# Shaping a minibinder against a DUF6843 protein

How can a small protein grip a surface where greasy side chains lie among glycine-rich loops and charged groups? Nonpolar patches favor burial, but any polar group buried with them gives up water and needs a new partner. This site on a DUF6843 domain-containing protein from Bacillales poses that problem for an 80-residue minibinder.

Target sequence: MGEELKKRFLTLSFTLFTLLGCASEETNDIYLIPEGYEGYIYAFYNVKGAPEVEKEGDYEVHNINNQGYFVTSTPDMDYGTVTDKYYYVDENGNRTKINKECVRVGGISGFEDDTDPTNKINIVSTYAEVIKKGCSQSFMSSGEGIHKDNSDAILGEVIEKYYKSKVRKLNQTSEM

Starting binder: MDERDKLVFMFEVVIDGDFLNVKVFQDEEGDYFANIRIRINESGEEIEIDEEITEEEYEEIKEIAYRYLELGYPVRIREW

This is the structural model for those sequences.
């Protein structure tokens, strides 16, 4: 079964082999991380009511908050060869580039909830892990993280803020 | 697969709603291993495959990833 699926996938890929494109695409994302932060960072896309991602030239700017995440209404992340850049930002707004050996880049994730047709949720996300001590090729290329992954709790907070806040306001008003 | 294995290549692509993630690891002896994860949109089924691969198969994986990029698929590629 796994062998059959692998063969199908590889065969399908080879049939697309006949054309050469000249364009090279790069993700070109900037992550601004609060000075002193260590752990996972998350970017959540397609979040209703959040601002669109801001740009600096060709780069999309992701302002990570003190809880380790960024939220945008922009429908999807950038694709291509990963060329993302990571900076610490101090209290004065000064940026310090984070060495790539201090960053372990993660993959793509998603969350869908269609149970309420008036409040559908379809969030696309990506993540990375950032450290200050122990930066190395071993960390950068590791298959495992060293921090606790709080993605479920953080996603829950994002959903609570962006998809349920109006319901809570109505409930609070009715008490008055 | 040993936790000391190093991730040397990865790509992720979406094809007609199906999600493919391919990770290539190299152990201390220089041998290559692939972790292939597939999520089939129609059924929601997830399949994970771990296999030792040859160097030639690793080169094929890289060629496939860059071919998807050249063809305009929503792909992310990383090399270490």
């Amino acid at each position: 079964m796994g062998e059959e699926l692998k063969k199908r996938f590889l065969t399908l890929s080879f049939t697309l082999f006949t054309l050469l494109g000249c364009a090279s695409e790069e993700t070109n994302d900037i992550y601004l991380i609060p000075e002193g932060y260590e752990g996972y960072i998350y970017a959540f896309y397609n979040v209703k009511g959040a601002p669109e991602v801001e740009k600096e030239g060709d780069y999309e700017v992701h302002n990570i908050n003190n809880q380790g995440y960024f939220v945008t209404s922009t429908p999807d992340m950038d694709y291509g060869t990963v060329t993302d850049k990571y900076y610490y930002v101090d209290e004065n707004g000064n940026r310090t580039k984070i060495n790539k050996e201090c960053v372990r880049v993660g993959g793509i994730s998603g969350f869908e909830d269609d149970t309420d047709p008036t409040n559908k949720i379809n969030i696309v996300s990506t993540y990375a892990e950032v450290i200050k001590k122990g930066c190395s090729q071993s960390f950068m290329s590791s298959g495992e993280g060293i921090h606790k992954d709080n993605s479920d709790a953080i996603l829950g907070e994002v959903i609570e803020k962006y998809y349920k806040s109006k319901v809570r306001k109505l409930n609070q008003t009715s008490e008055m | 697969m040993d936790e000391r294995d190093k991730l040397v290549f990865m790509f992720e692509v979406v094809i007609d709603g199906d999600f493919l993630n391919v990770k290539v690891f190299q152990d201390e002896e220089g041998d290559y291993f692939a972790n292939i994860r597939i999520r089939i949109n129609e059924s929601g089924e997830e399949i994970e495959i771990d296999e030792e691969i040859t160097e030639e198969e690793y080169e094929e994986i890289k060629e496939i990833a860059y071919r998807y990029l050249e063809l305009g698929y929503p792909v992310r590629i990383r090399e270490w």

All structures and effects on binding described here come from computation, not experiment. Each step changes the binder and compares it with the parent, the best design so far. Changes carry forward only when a variant becomes the new parent.

## Step 1: E51R + E63D + Y68E

What happens when three charges are rearranged? Binder E51 and E63 have no steady contacts, while Y68 rests against target S13. The combination is predicted to be damaging, and no reliable pose emerges. Replacing a contacting ring with a charge may contribute, but the changes cannot be separated.

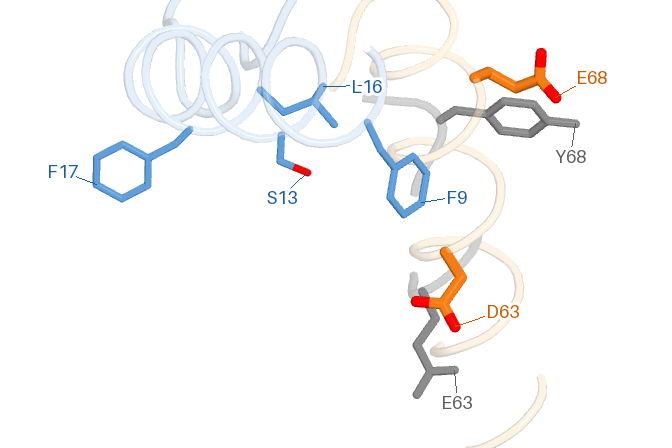
Y68E and E63D near target F9, S13, L16 and F17, with old side chains gray, new ones orange and target residues blue. Only one of the repeated predictions is pictured each time, with dashes for its possible hydrogen bonds; some don't hold up in repeat predictions, and the text doesn't count them.

## Step 2: I15V + E51Q + R67M

How does the binder respond to two neutralized charges and a shorter strand residue? Of the three, only R67 holds a contact, with target L16. The prediction is that the set is damaging. Its placement is too uncertain to reveal why.

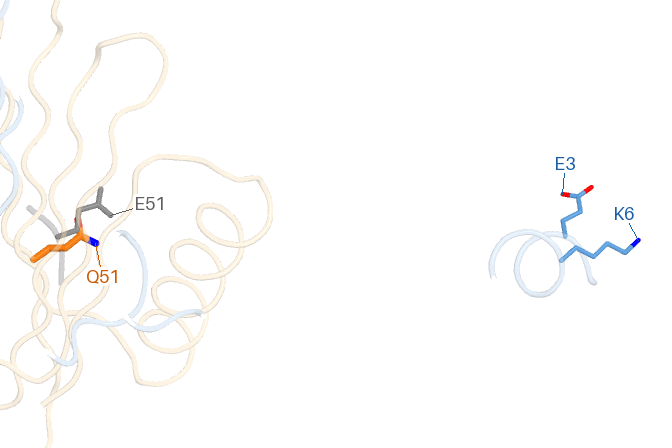
E51Q with target E3 and K6.

## Step 3: Y68I + V75F + R76L

What do three nonpolar replacements do? Binder Y68 touches target S13, and V75 pairs its backbone with target G80. R76 lies against target M77, Y79, V82 and I108, hydrogen-bonds to the D78 backbone and forms a salt bridge with D84. This trio is predicted to be damaging, leaving the pose unresolved. Leucine cannot supply arginine's polar bonds, which is one possible cause.

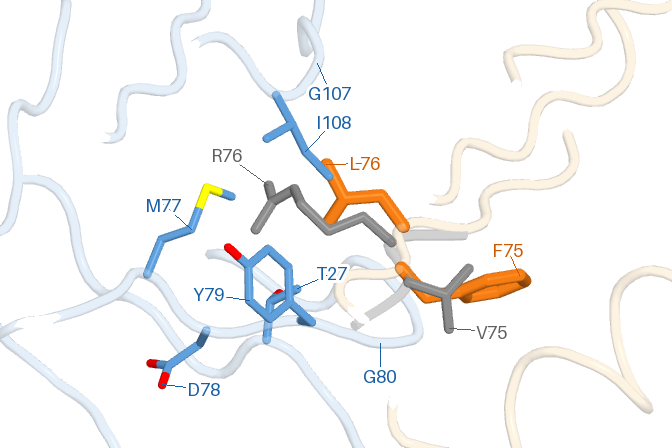
R76L and V75F near target M77, D78, Y79, G80 and I108.

## Step 4: E63V + E70D + R76K

How does lysine compare with arginine? Alongside the well-connected R76, binder E63 has no steady partner and E70 grazes target L19 and G21. The changes are predicted to be tolerated, and the parent stays. K76 keeps the packing without the two polar bonds, suggesting those are dispensable. Binder L7 loses its backbone bond to target S141, while E3 moves clear of the like-charged target E144.

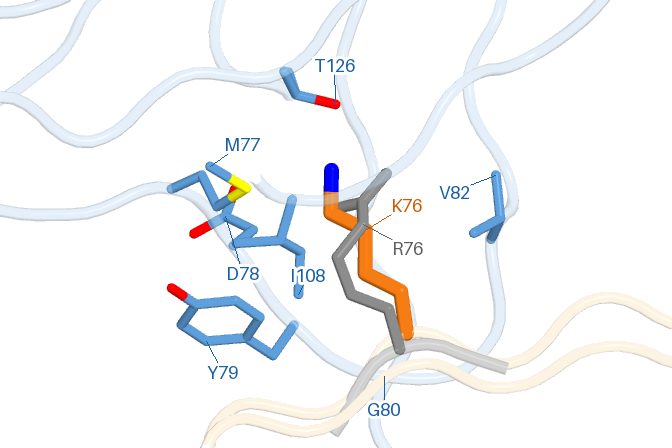
R76K among target M77, D78, Y79, V82 and I108.

## Step 5: R76D

What does reversing this charge do? Binder R76 reaches both target D78 and D84. Aspartate is predicted to be damaging, with no dependable pose. A short acid probably cannot cover the same nonpolar surface and may repel those target aspartates.

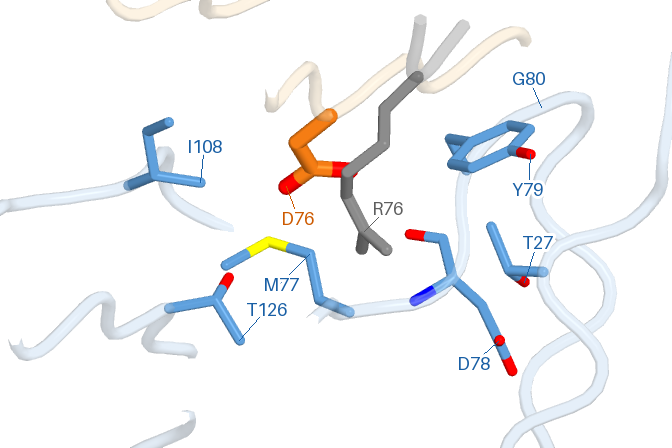
R76D near target M77, D78, Y79 and I108.

## Step 6: F19H + L71R + I77T

What follows when three nonpolar residues turn polar? Binder F19 touches target I108, L71 touches target L16, and I77 pairs its backbone with target G80 and V82. Together the changes are predicted to be damaging. No clear pose remains, so lost nonpolar packing is only a plausible explanation.

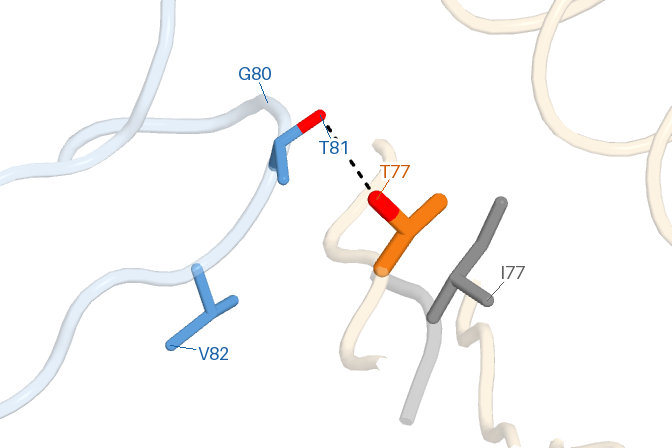
I77T beside target G80, T81 and V82.

## Step 7: I15L + F25Y + L71F

How much does side-chain shape matter here? Binder I15 has no steady contact, F25 meets target G143, and L71 meets target L16. The swaps are predicted to be tolerated, without displacing the parent. Y25 only brushes target S141 and F71 has no lasting partner, so the old contacts appear nonessential.

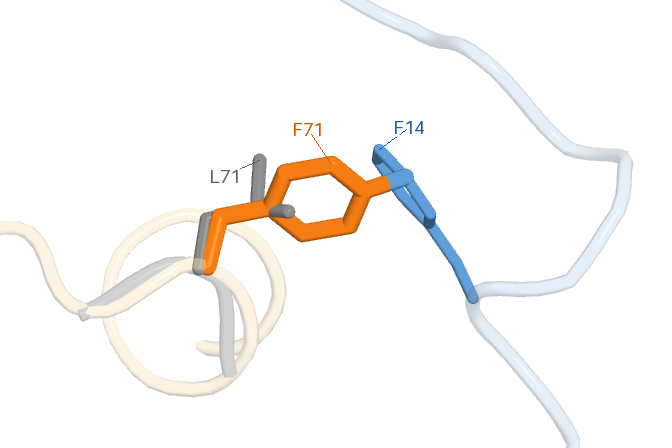
L71F near target F14, with the old binder overlaid on the new pose.

## Step 8: V75I

What does one extra carbon do? Binder V75 shares a backbone hydrogen bond with target G80. Isoleucine is predicted to be tolerated, and the parent is retained. The bond survives, probably because both β-branched residues suit a strand. Binder E3 also leaves target E144.

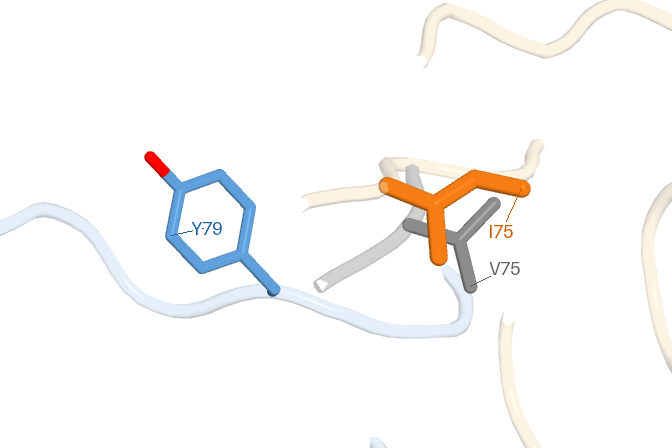
V75I beside target Y79.

## Step 9: F25V + I38L + R76W

What comes of redistributing bulk? Binder F25 contacts target G143, I38 has no steady partner, and R76 lies across target M77, Y79, V82 and I108. Computation predicts a damaging effect and gives no trustworthy pose. Rigid, uncharged tryptophan may fit poorly where a flexible cation sat, though the other changes could contribute.

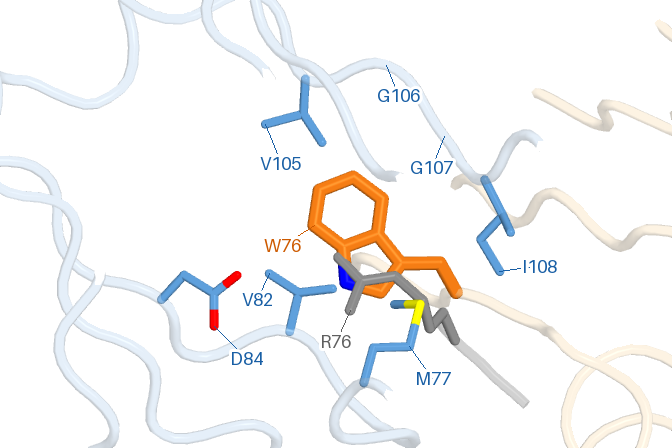
R76W near target M77, V82, D84 and I108.

## Step 10: N41K + V75I + R76K

How do two familiar changes behave with a new lysine? Binder N41 has no steady contact, V75 pairs with target G80, and R76 spans the patch around target M77. The combination is predicted to be advantageous and becomes the parent.

I75 keeps its backbone bond. K76 packs against target M77 and V82 and hydrogen-bonds to T126, while K41 finds no steady partner. Binder E3 leaves target E144, but it also did so in steps 4 and 8 without a gain. No single change can take the credit.

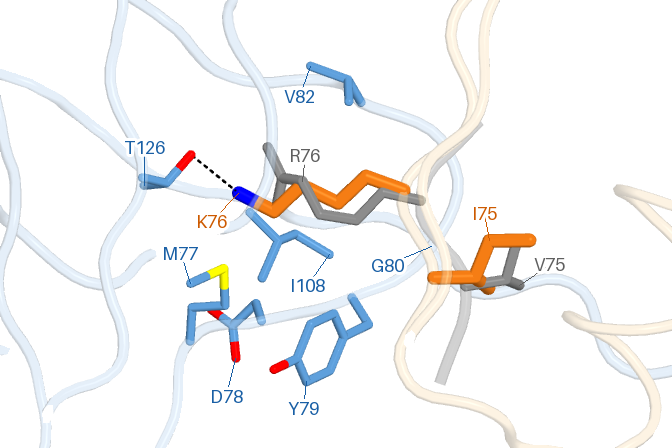
R76K and V75I near target M77, G80, V82 and T126.

## Step 11: F11Y + E51D + L69F

What do two new rings and a shorter acid do? In this parent, binder F11 has no steady contact, L69 touches target G80, and E51 forms a salt bridge with target K6 near the like-charged target E3. The set is predicted to be tolerated and is not kept. D51 loses the bridge, while F69 spreads over target S24, E25, Y79 and G80. Binder L7 and F25 also gain contacts, so gains and losses may cancel.

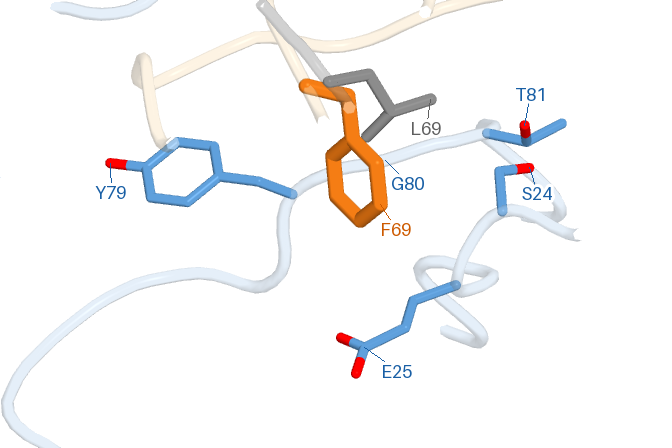
L69F with target S24, E25, Y79 and G80.

## Step 12: L7A + L20P + E51Q

How do changes in three strands combine? Binder L7 leans on target S141, L20 on target F9, and E51 pairs with target K6. The result is predicted to be severely damaging, with no credible pose. Proline lacks a backbone NH and could disrupt its strand, while the other changes remove bulk and charge.

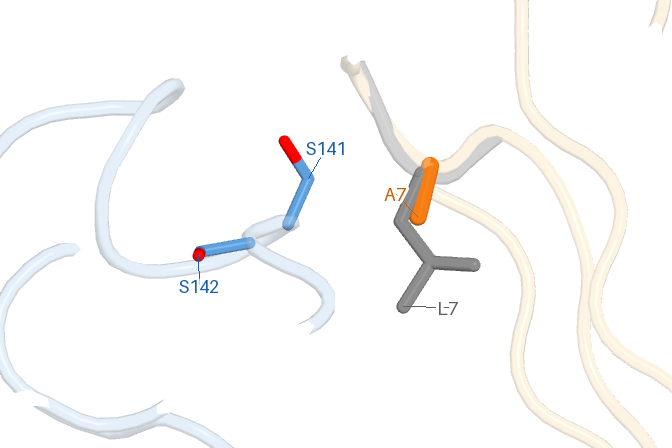
L7A near target S141 and S142, with the variant overlaid on the earlier pose.

## Step 13: E60H + E70H + I77V

What about two histidines and a smaller strand residue? Binder E60 has no steady contact, E70 skims target G21 and A23, and I77 bonds to the target backbone at G80 and V82. These changes are predicted to be damaging. V77 keeps both bonds and neither histidine engages. Binder I64 loses target S13 while K76 gains target T27, which does not clearly explain the decline.

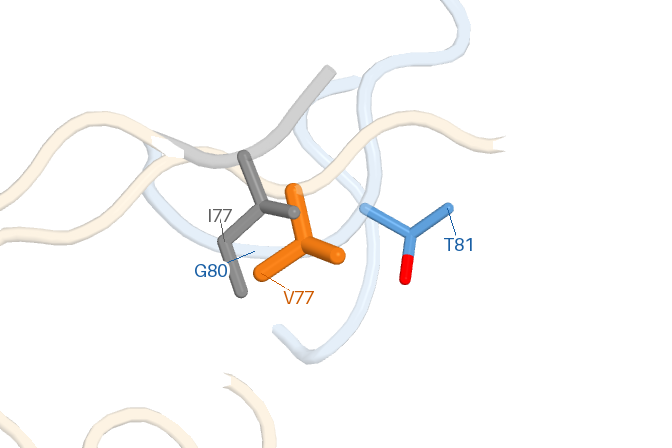
I77V beside target G80 and T81.

## Step 14: F19Y

What difference does a hydroxyl make? Binder F19 rests on target I108. Tyrosine is predicted to be strongly advantageous, giving a new parent.

Y19 packs against target G107 and I108 and hydrogen-bonds to the G107 backbone. Binder L7, K23 and F25 gain contacts with target M140, S142 and S141, respectively. Glycine leaves its backbone accessible, so a ring with a polar tip may satisfy it while preserving packing, helping the neighboring strands settle.

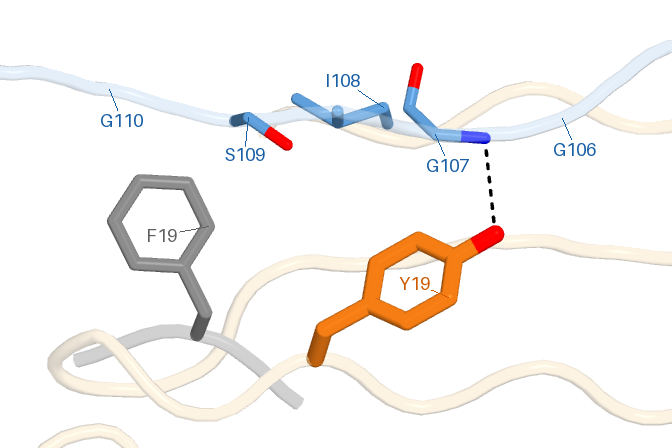
F19Y against target G106 through G110.

## Step 15: P74I + I75D + K76L

What happens when three consecutive residues change? Binder P74 touches target Y79, I75 pairs with target G80, and K76 covers target M77 and V82. A severely damaging effect is predicted, and the pose becomes uncertain. Aspartate is a poor strand former and leucine removes the positive charge, so either could weaken this pairing.

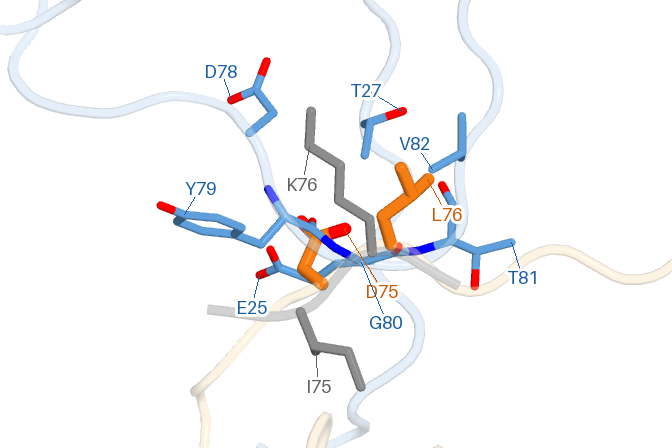
K76L and I75D near target D78 through V82, with the variant overlaid on the earlier pose.

## Step 16: E3P + R78Y + W80Y

How do changes near both ends fare? Binder E3 grazes target Q137 and S138, R78 packs against target V82 and V105, and W80 touches target K100. The trio is predicted to be advantageous and becomes the parent.

Y78 keeps both valine contacts, Y80 meets target M140, and P3 has no steady partner. Binder L69 regains target G80. Rings may suit these nonpolar surfaces, although no change is tested alone.

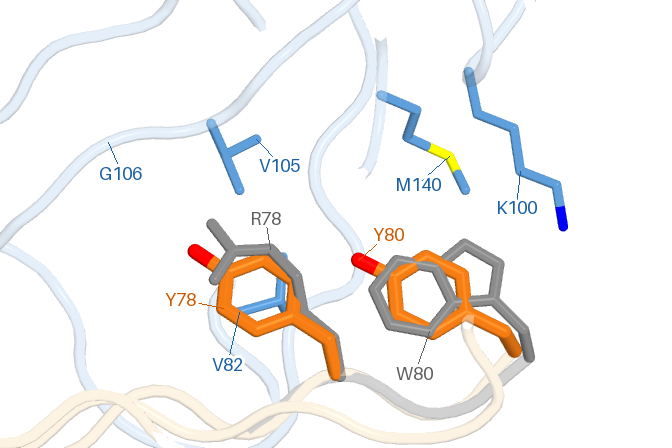
R78Y and W80Y near target V82, K100, V105 and M140, with the old binder overlaid on the new pose.

## Step 17: L7N

How does an amide compare with a hydrocarbon of similar size? Binder L7 packs against target S141 and makes a backbone hydrogen bond to target Q137. Asparagine is predicted to be severely damaging. N7 still touches S141, but the Q137 bond disappears, as do bonds from binder K23 and R37 to the target backbone at S142 and G143. Leucine may position this whole edge of the interface.

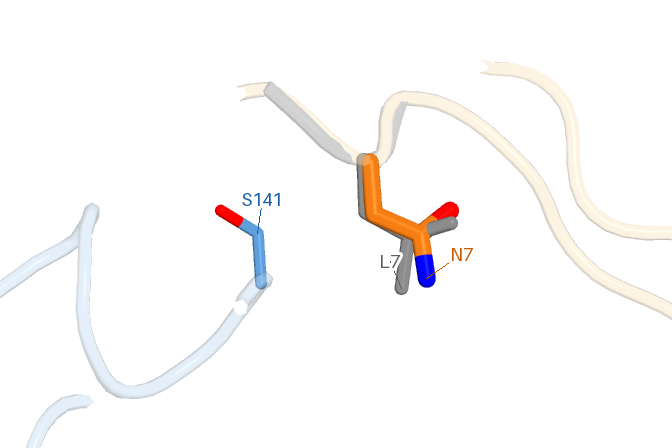
L7N beside target S141, with the old binder overlaid on the new pose.

## Step 18: E12Q + V14I + K23Q

What do two glutamines and an isoleucine bring? Binder E12 touches target G107, V14 touches target I108, and K23 bonds to the target backbone at S141 and S142. The set is predicted to be damaging. Q12 gains a bond to the target G106 backbone and I14 keeps its contact, but Q23 only grazes S141 and binder R37 loses its bond to target G143. Those losses plausibly outweigh the gain.

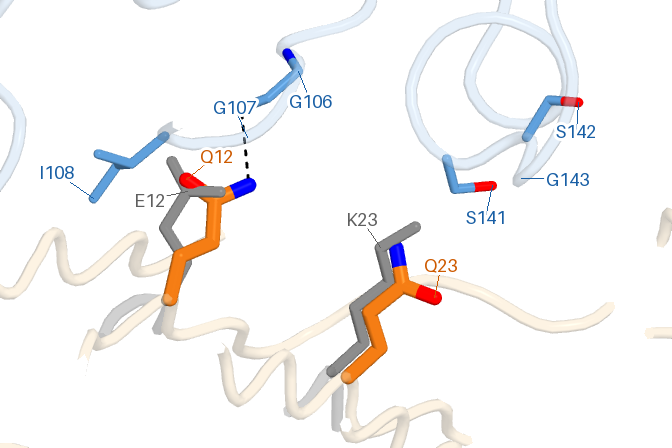
E12Q and K23Q near target G106, G107, S141 and S142.

## The resulting design

The best design comes from step 16 and carries E3P + F19Y + N41K + V75I + R76K + R78Y + W80Y. It is predicted to bind far better than the start, with a confidently modelled interface.

Final binder: MDPRDKLVFMFEVVIDGDYLNVKVFQDEEGDYFANIRIRIKESGEEIEIDEEITEEEYEEIKEIAYRYLELGYPIKIYEY

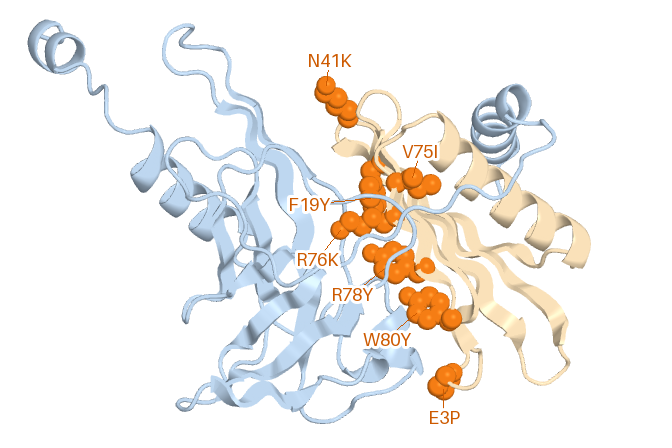
The final complex, with the target pale blue, the binder pale orange and side chains that differ from the start as orange spheres.

## What this target wants

The predictions favor a binder strand paired with target G80 and V82, with β-branched residues at binder 75 and 77. Between them, position 76 suits a long, flexible cation lying over target M77 and V82. Tyrosines at 78 and 80 cover target V82, V105 and M140, though their benefit is seen only jointly with E3P.

The clearest single gain is tyrosine at binder 19, beside target G107. Its hydrogen bond is not evident in the final model, so that bond may not be the whole explanation. Along target Q137 to E144, the models favor leucine at binder 7, with K23 and R37 bonding to the target backbone and R37 pairing with E144. Binder E51 with target K6, and binder I64 and R67 along target S13 and L16, add supporting contacts.

The predictions argue most directly against aspartate at binder 76 and asparagine at 7. With less certainty, because the changes come in groups, they also disfavor nonpolar residues at 76, polar residues at 75 or 77, proline at 20 and loss of the lysine at 23.